# Designing a minibinder against FliW

The target was the bacterial flagellar assembly factor FliW.

Target sequence: MSDSETGAKEMIVIKSSRFGDLEVAKETLIEFPTGLIGFPKANTFIMIDHKPPFSWLQSAEDPNLAFVVIDGFEFGQAFDLKPPLGDKDCDFQPDDEYAILLIVTVRPDPRQTTANLKAPLFVNIRNRKGVQVIFDDSRYSTRHPLWTEDAAAPNAQEESPKEDSGLEGEGK

Starting binder sequence: MKILSSREWYDKMKLGASLPSMSEMTKEEIIKSLEDLYQEMKEDGAVQIGDEEEDDENYNYGYRFPKQ

The two are predicted to dock like this:
Amino acid sequence: MSDSETGAKEMIVIKSSRFGDLEVAKETLIEFPTGLIGFPKANTFIMIDHKPPFSWLQSAEDPNLAFVVIDGFEFGQAFDLKPPLGDKDCDFQPDDEYAILLIVTVRPDPRQTTANLKAPLFVNIRNRKGVQVIFDDSRYSTRHPLWTEDAAAPNAQEESPKEDSGLEGEGK
Amino acid sequence: MKILSSREWYDKMKLGASLPSMSEMTKEEIIKSLEDLYQEMKEDGAVQIGDEEEDDENYNYGYRFPKQ
């Protein structure tokens, strides 16, 4: 048996405005070489478990920026979503293990919470690189409801709710 | 609060080891988690931010928290 390595983990410090200074092993970093859609400078993240089944995807570059995510395989449609094989940035190979993360939009009414099934995040487990891919198919919605029974509001024959609900910064 | 590597997260999800998945939670429990998340974000001063002005490009919404 050859033991040429000491096994020491390299640690770094990530700043978060909510969580303070976080000392993490380098292998906890997830790299998105091209960033996220709309956030091209957000290229490095850590995953923080918090309120199951949701996790925070915290930017390592911007202490003030985070996304709520959920495992994409909680949704049956995700089994048809495949990572882009041979992708130059993430080097997905046919037998690579991968995760699918969906960005969640939390609403004041939790029944209106949605997950972005149209633009999932693929994370290659082998090399810890991820990519956000847009699937141009009408089956996938950027606002996929968490529960199918809530998508068809039974009393929705009246006007739809106004479009301006949410957190304080509800849009522009 | 627990910070996981992508390998640890993947193994945990695949094996169902420590955090419950949606299939292991009641709808009421998931709603409670969402209510707690929303309340925490509101108390922390979260501002929802999205893509720039591409009207047909509402792909991502994230959250910005003030320095406090």
């Amino acid at each position: 048996m050859s033991d040429s390595e000491t096994g020491a983990k390299e640690m770094i410090v990530i700043k978060s405005s909510r969580f303070g200074d976080l000392e993490v092993a380098k292998e906890t970093l997830i790299e998105f070489p091209t960033g996220l859609i709309g956030f091209p400078k957000a290229n490095t993240f850590i995953m923080i478990d918090h309120k199951p089944p949701f996790s925070w995807l915290q930017s390592a570059e911007d202490p003030n920026l985070a996304f709520v995510v959920i495992d994409g395989f909680e949704f049956g449609q995700a089994f048809d979503l495949k990572p882009p094989l041979g992708d130059k940035d993430c080097d997905f190979q046919p037998d690579d293990e991968y995760a699918i993360l969906l960005i969640v939009t939390v609403r004041p009414d939790p029944r209106q919470t949605t997950a972005n099934l149209k633009a999932p995040l693929f994370v290659n487990i082998r090399n810890r690189k991820g990519v956000q891919v847009i699937f141009d198919d009408s089956r996938y919605s950027t606002r996929h409801p968490l529960w199918t029974e809530d998508a068809a509001a039974p009393n929705a024959q009246e006007e739809s709710p106004k479009e301006d609900s949410g957190l304080e910064g509800e849009g522009k | 609060m627990k910070i996981l590597s992508s390998r640890e997260w993947y193994d945990k999800m695949k094996l169902g080891a420590s955090l419950p998945s949606m299939s292991e939670m009641t709808k009421e429990e998931i709603i409670k988690s969402l209510e707690d998340l929303y309340q925490e974000m509101k108390e922390d001063g979260a501002v929802q931010i999205g893509d720039e002005e591409e009207d047909d490009e509402n792909y991502n919404y994230g959250y910005r928290f003030p320095k406090q």

All structures and changes in binding described here were predicted by computer, and none was measured experimentally.

## The connecting loops and second strand

The first variant, L19D, left the prediction about the same. In the loop between the binder's helices, L19 had rested against target D49 and P52, whereas aspartate found no steady partner. Binder P20 and M22 also lost some packing, so these loop contacts appeared dispensable in this setting. The starting design remained the current lead.

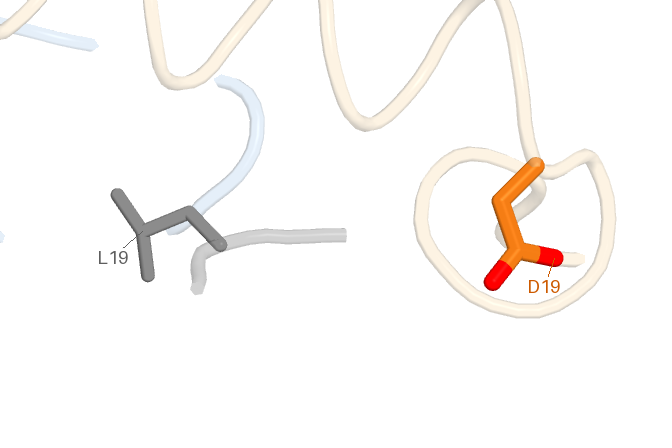
L19D is shown with the old binder laid onto the new pose, the old side chain gray and the new one orange; target residues, blue in close-ups, are too distant to be drawn here. Each close-up shows one of several predicted models, with close polar atoms joined by dashes; the discussion ignores those that don't recur across predictions.

The calculation was indifferent to Y63F, in the second strand. Tyrosine had lain against target W56 and V68 and hydrogen-bonded to the backbone of V106. Phenylalanine, which lacks the hydroxyl, kept only the main-chain hydrogen bond to target A66. The tyrosine's side-chain contacts therefore seemed to add little.

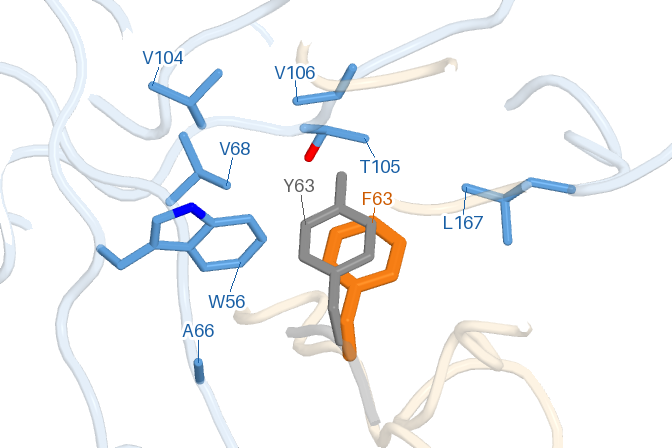
Y63F is shown among target W56, A66, V68 and V106.

S21K/Y63E was neither favored nor disfavored. Binder S21 had only grazed target P53 and E74, and lysine settled against E74. Glutamate at position 63 gave up the tyrosine's contacts and merely brushed target L65 and A66. Either the ring was dispensable or gains elsewhere, including new hydrogen bonds from the binder's first helix, offset its loss.

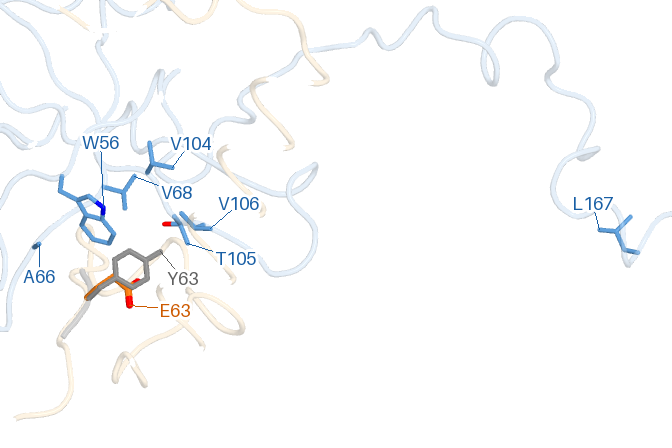
Y63E is shown with target W56, A66, V68 and V106.

A17L/N58P made no appreciable difference. In the binder's loops, A17 had lacked a steady partner and N58 had skimmed target T142. Leucine just reached target D49, and the proline backbone accepted a hydrogen bond from target R143. Other contacts came and went, with binder D36 losing its salt bridge to target K51. The starting design was still the current lead.

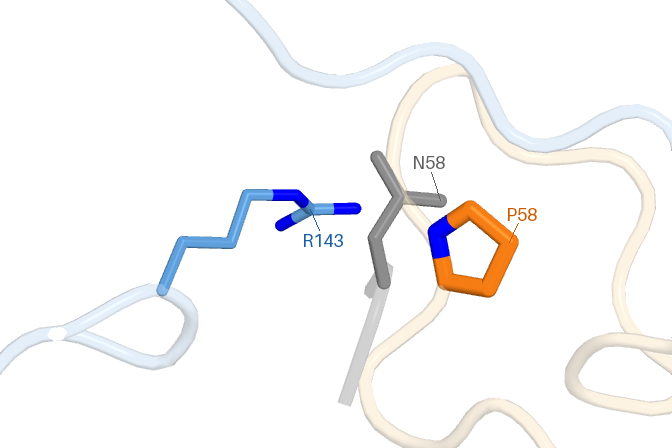
N58P is shown beside target R143.

## The second helix and first strand

With K27Q, the prediction held level. This lysine in the second helix had formed salt bridges with target E149 and D150, but it also sat near the positive charge of target R111. Glutamine kept only the packing against target W147. Removing attraction and repulsion together may have left the balance unchanged.

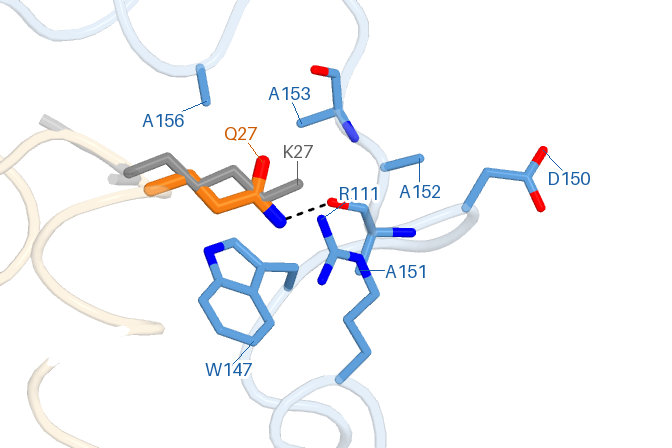
K27Q is shown with target R111, W147 and D150.

I49N, in the first strand, was also neutral. Isoleucine had made a hydrophobic contact with target F39, which the polar asparagine scarcely reached. That contact apparently contributed little to predicted binding.

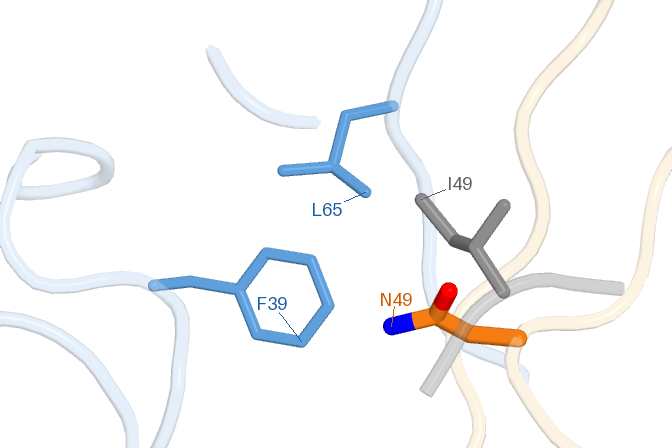
I49N is shown near target F39 and L65.

S33Y was disfavored by the calculation. The small serine in the second helix had fitted against target K51 and F54 while hydrogen-bonding to the backbone of P52. Tyrosine retained only the K51 contact, and binder L19 and M25 lost their packing against target D49 and P52, respectively. Both side chains carry a hydroxyl, but the ring probably placed it too far out to make the same bond and crowded a closely fitting site. Serine was retained.

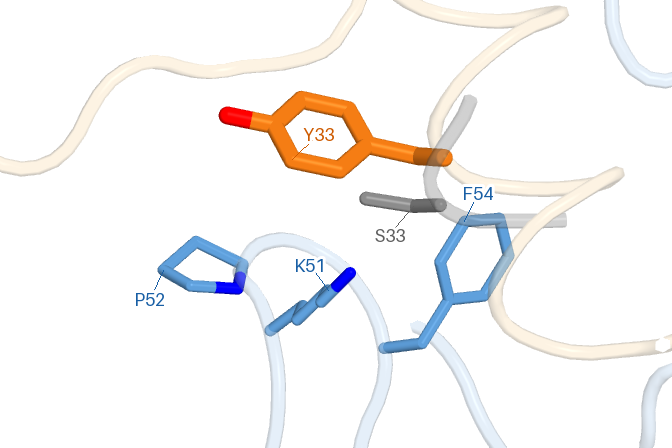
S33Y is shown with target K51, P52 and F54.

I49R came out about even with the current lead. Arginine lost the isoleucine's contact with target F39 and made no lasting one in its place. Tolerance of a long, charged side chain suggested that this position was peripheral to the interface.

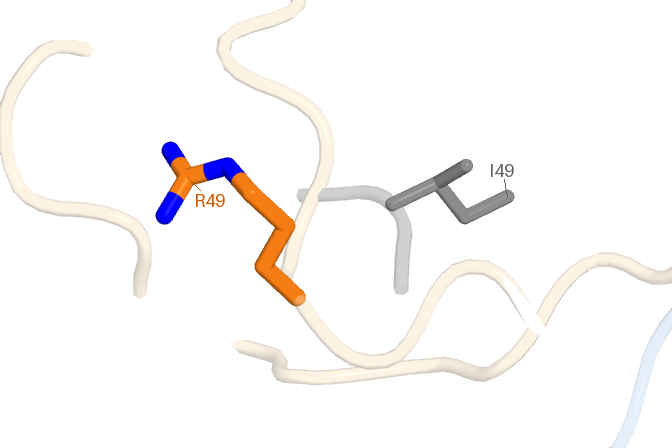
I49R is shown with the old binder laid onto the new pose and no target residue near enough to draw.

The calculation showed no preference for or against I49L. Leucine, an isomer of isoleucine, preserved the packing against target F39. Keeping that contact thus fared about the same as weakening or removing it. None of the replacements so far was carried forward.

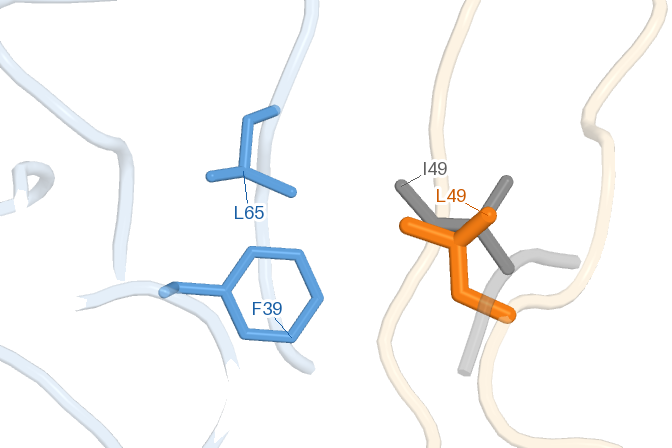
I49L is shown beside target F39 and L65.

## The chain ends and helical contacts

S5N was favored by the calculation and became the current lead. In the binder's N-terminal loop, serine had lain against target E27 and T28, whereas asparagine met F73 on a different patch of the target.

The neighboring residues changed partners too. Binder M1 left target F19 and I48 for a largely hydrophobic site that included P83, L85, F92 and Y98. The backbones of binder K2 and L4, formerly paired with target D49 and M47, now paired with the stretch containing D96 and Y98. The gain plausibly came from this new seating of the whole segment, although the contacts did not reveal why asparagine promoted it.

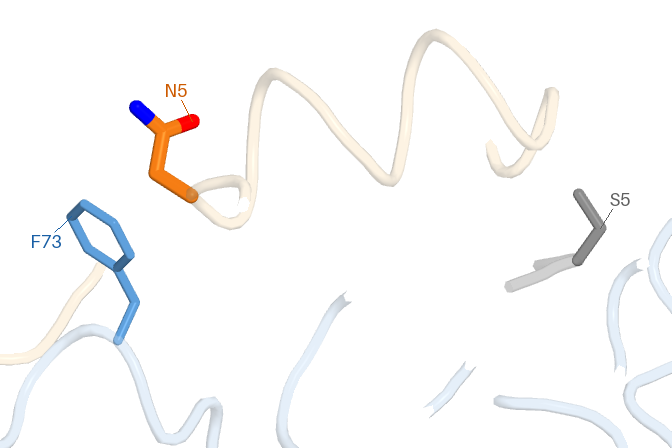
S5N is shown beside target F73, with the old binder laid onto the new pose.

Made on that background, K2D/Y38L was disfavored and was dropped. Aspartate lost the main-chain hydrogen bonds that K2 had made with target D96 and Y98, and binder I3 left target F73. In the second helix, leucine kept the tyrosine's partners, target V106, R107 and P108. Repulsion between the new carboxylate and the target's acidic D96 and E97 was a reasonable explanation, but this variant did not separate the two replacements.

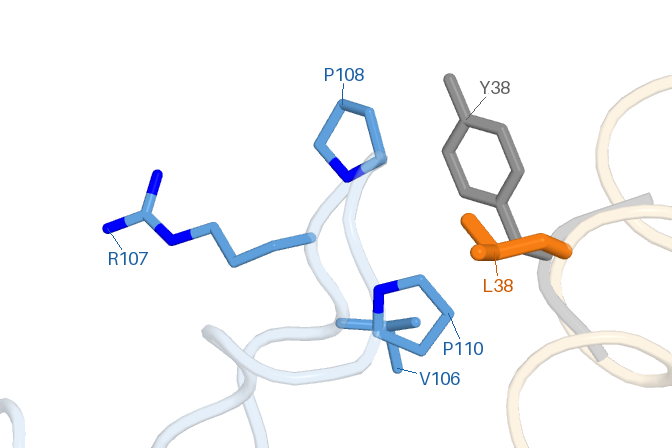
Y38L is shown with target V106, R107, P108 and P110.

The calculation also disfavored S6D/F65L. In the first helix, S6 had hydrogen-bonded to target D71, while aspartate made no stable contact, perhaps because the two acids repelled each other. Near the binder's C terminus, leucine kept the phenylalanine's contact with target R18 and its backbone bond to N64, but exchanged W56 for S17. Binder M1 and I3 lost some packing as well. Either replacement could have been responsible, and neither was kept.

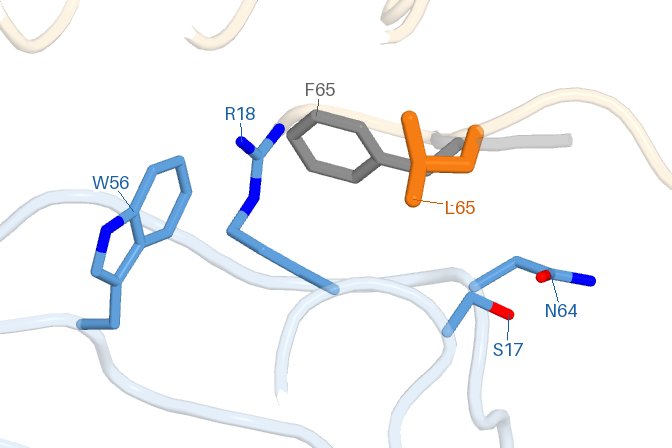
F65L is shown with target S17, R18, W56 and N64.

Y38I left the outcome essentially unchanged and was not adopted. Isoleucine stayed against target V106 and reached P110, giving up the tyrosine's contacts with R107 and P108. An aliphatic side chain seemed sufficient for this valine- and proline-bearing loop. This added indirect support for K2D as the cause of the earlier decline with K2D/Y38L.

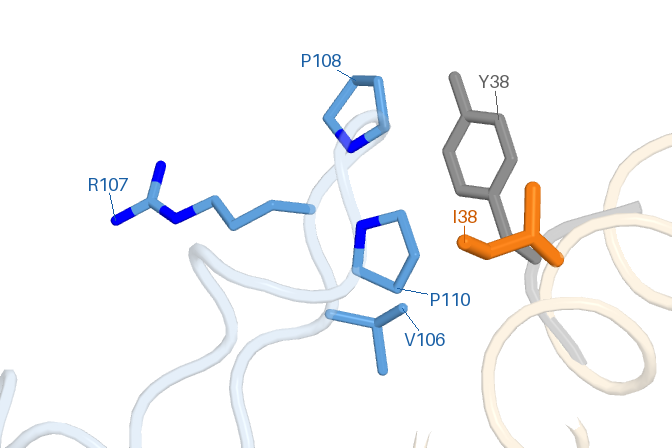
Y38I is shown with target V106, R107, P108 and P110.

## The loops and adjoining helices

P20G was disfavored. Proline, in the loop between the helices, had rested against target P52, but glycine made only glancing contact with P52 and P53. The pose shifted: binder M1 left target P83, L85 and F92 and returned to F19 and I48, while binder K2 paired again with target D49. Proline restricts the backbone and glycine frees it, so a looser loop may have unsettled the N terminus from a distance.

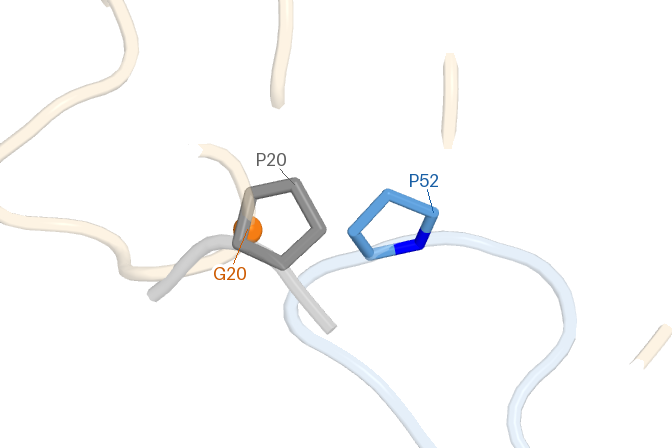
P20G is shown next to target P52.

L4A was likewise disfavored by the calculation. Leucine had packed against target E97 while its backbone bonded to Y98. Alanine still touched target E97, Y98 and I125, but the backbone bond disappeared, and binder M1, I3 and N5 each lost contacts. The larger side chain probably helped hold the segment in position for main-chain pairing. The current lead continued to carry S5N alone.

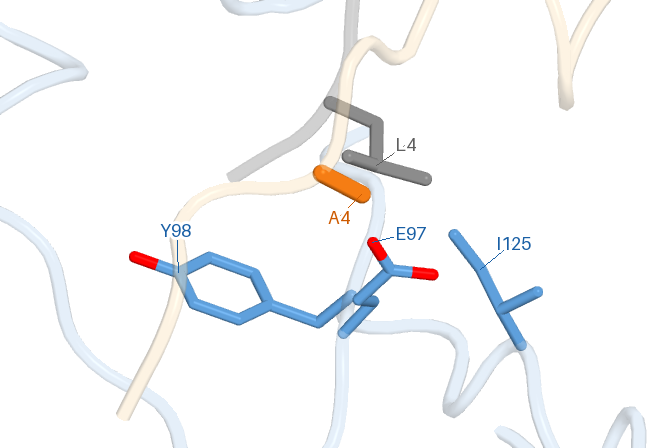
L4A is shown with target E97, Y98 and I125.

D36L/Y59E had no clear effect and was set aside. Leucine in the second helix lay against target K51, as aspartate had. At loop position 59, glutamate kept the backbone hydrogen bond to target N116 and traded the tyrosine's packing against K118 and I134 for a salt bridge with R143. The new charge pair may have compensated for the missing ring.

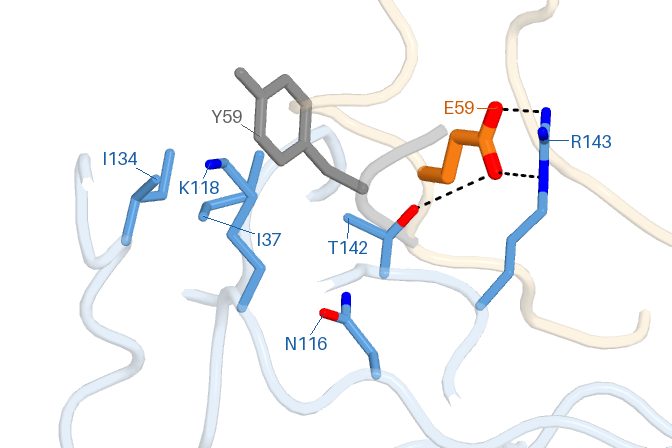
Y59E is shown with target N116, K118, I134 and R143.

The calculation disfavored M1R/E35L, so the current lead stood. Methionine had nestled among target P83, L85, F92, P94, D96 and Y98, with a backbone bond to P94. Arginine held none of these contacts, and binder K2 lost its main-chain pairing too. In the second helix, position 35 touched target P110 both before and after. The contacts pointed to a charged group being poorly suited to the mostly nonpolar methionine site, though M1R was not tested alone.

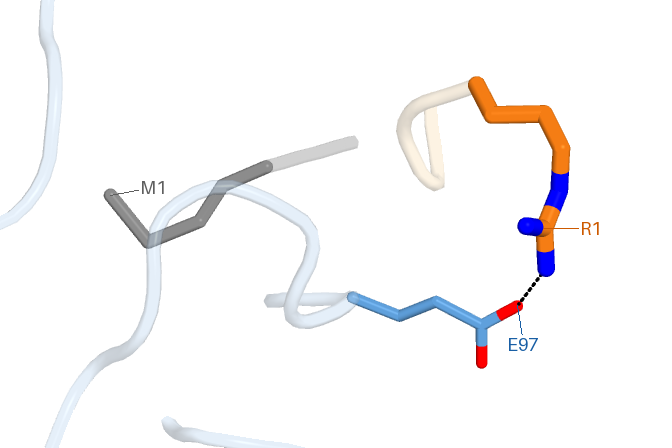
M1R is shown near target E97, with the old binder laid onto the new pose.

S6K/M22F was favored, and both replacements joined S5N in the current lead. Where S6 had hydrogen-bonded to target D71, lysine lay along D71 and formed a salt bridge with D49. In the loop, M22 had contacted target P53, I70 and L146; phenylalanine kept P53 and L146, left I70, and added the aromatic F75 and W147. Binder L19 also gained a backbone hydrogen bond to target D49. Charge complementarity and aromatic packing were both plausible contributors, and their shares could not be separated.

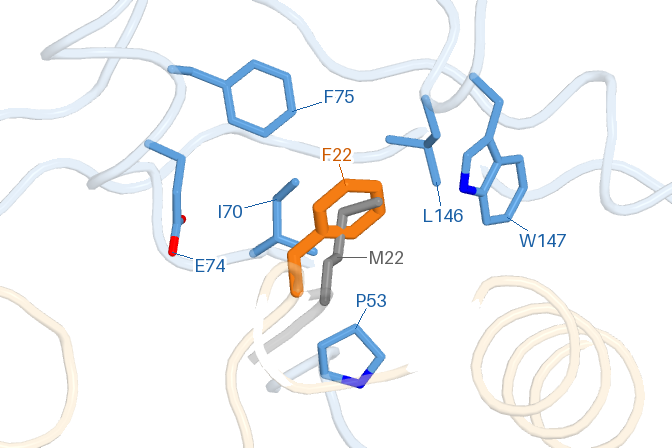
M22F is shown among target P53, I70, F75, L146 and W147.

D44E/E54D was neither favored nor disfavored and was not retained. The longer acid at position 44, in the second helix, preserved the salt bridge with target R18, suggesting that this pairing tolerated a change in reach. Loop position 54 had no steady target partner with either side chain.

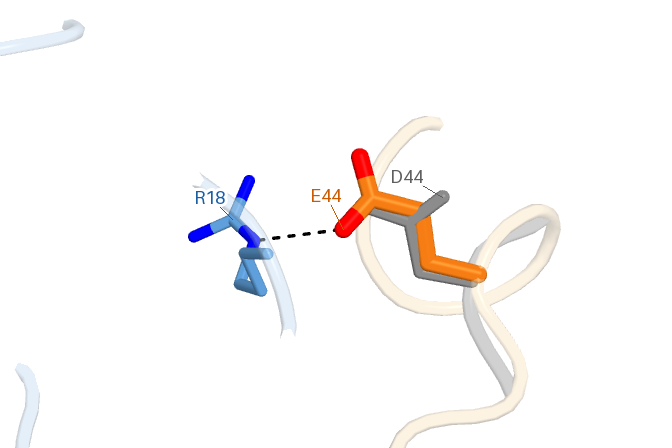
D44E is shown beside target R18.

## The interface as a whole

The best design was S5N/S6K/M22F. The calculation favored it over the starting design by a wide margin, and its interface was predicted with confidence.

Final binder sequence: MKILNKREWYDKMKLGASLPSFSEMTKEEIIKSLEDLYQEMKEDGAVQIGDEEEDDENYNYGYRFPKQ

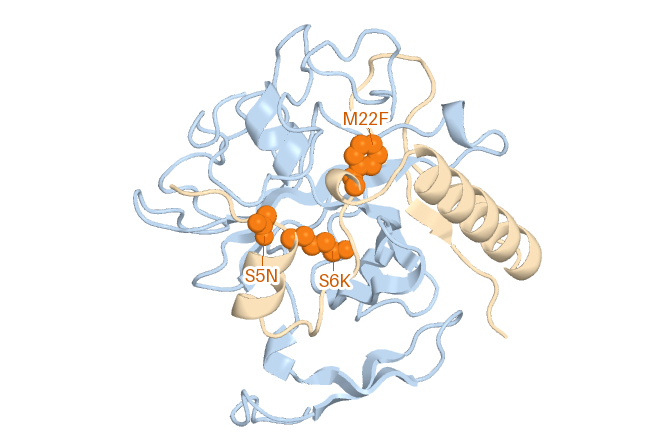
The whole final complex is shown with the target pale blue, the binder pale orange and the side chains that differ from the start as orange spheres.

The predictions favored a binder whose N terminus ran along target residues 94 to 100. Hydrophobic M1 occupied the site around target L85 and F92, the backbones of binder K2 and L4 paired with the target, and binder I3 and N5 met target F73. Leucine was preferred to alanine at position 4, and asparagine to serine at position 5. A positive side chain at position 6, facing target D49 and D71, was favored together with an aromatic one at position 22, facing target F75 and W147.

Around target P52, the predictions preferred a rigid proline at binder position 20 and a small hydrogen-bond donor at position 33. The second helix laid nonpolar I30, I31, L34, L37 and M41 across a target surface including F54, W56, V106, P110 and W147, although those binder positions were never varied. Its acidic E40 and D44 formed salt bridges with target R18, and E40 also paired with target K51. Binder positions 27, 38, 49 and 63 tolerated single replacements despite their visible contacts.

The changes to avoid, according to the predictions, were glycine at position 20, a bulky ring at position 33 and truncation at position 4. Arginine at position 1 and aspartate at position 2 or 6 were also suspect, with less certainty because each was tried alongside another replacement. Every disfavored variant made after S5N lost some N-terminal contacts, so the predictions favored keeping that segment seated against FliW.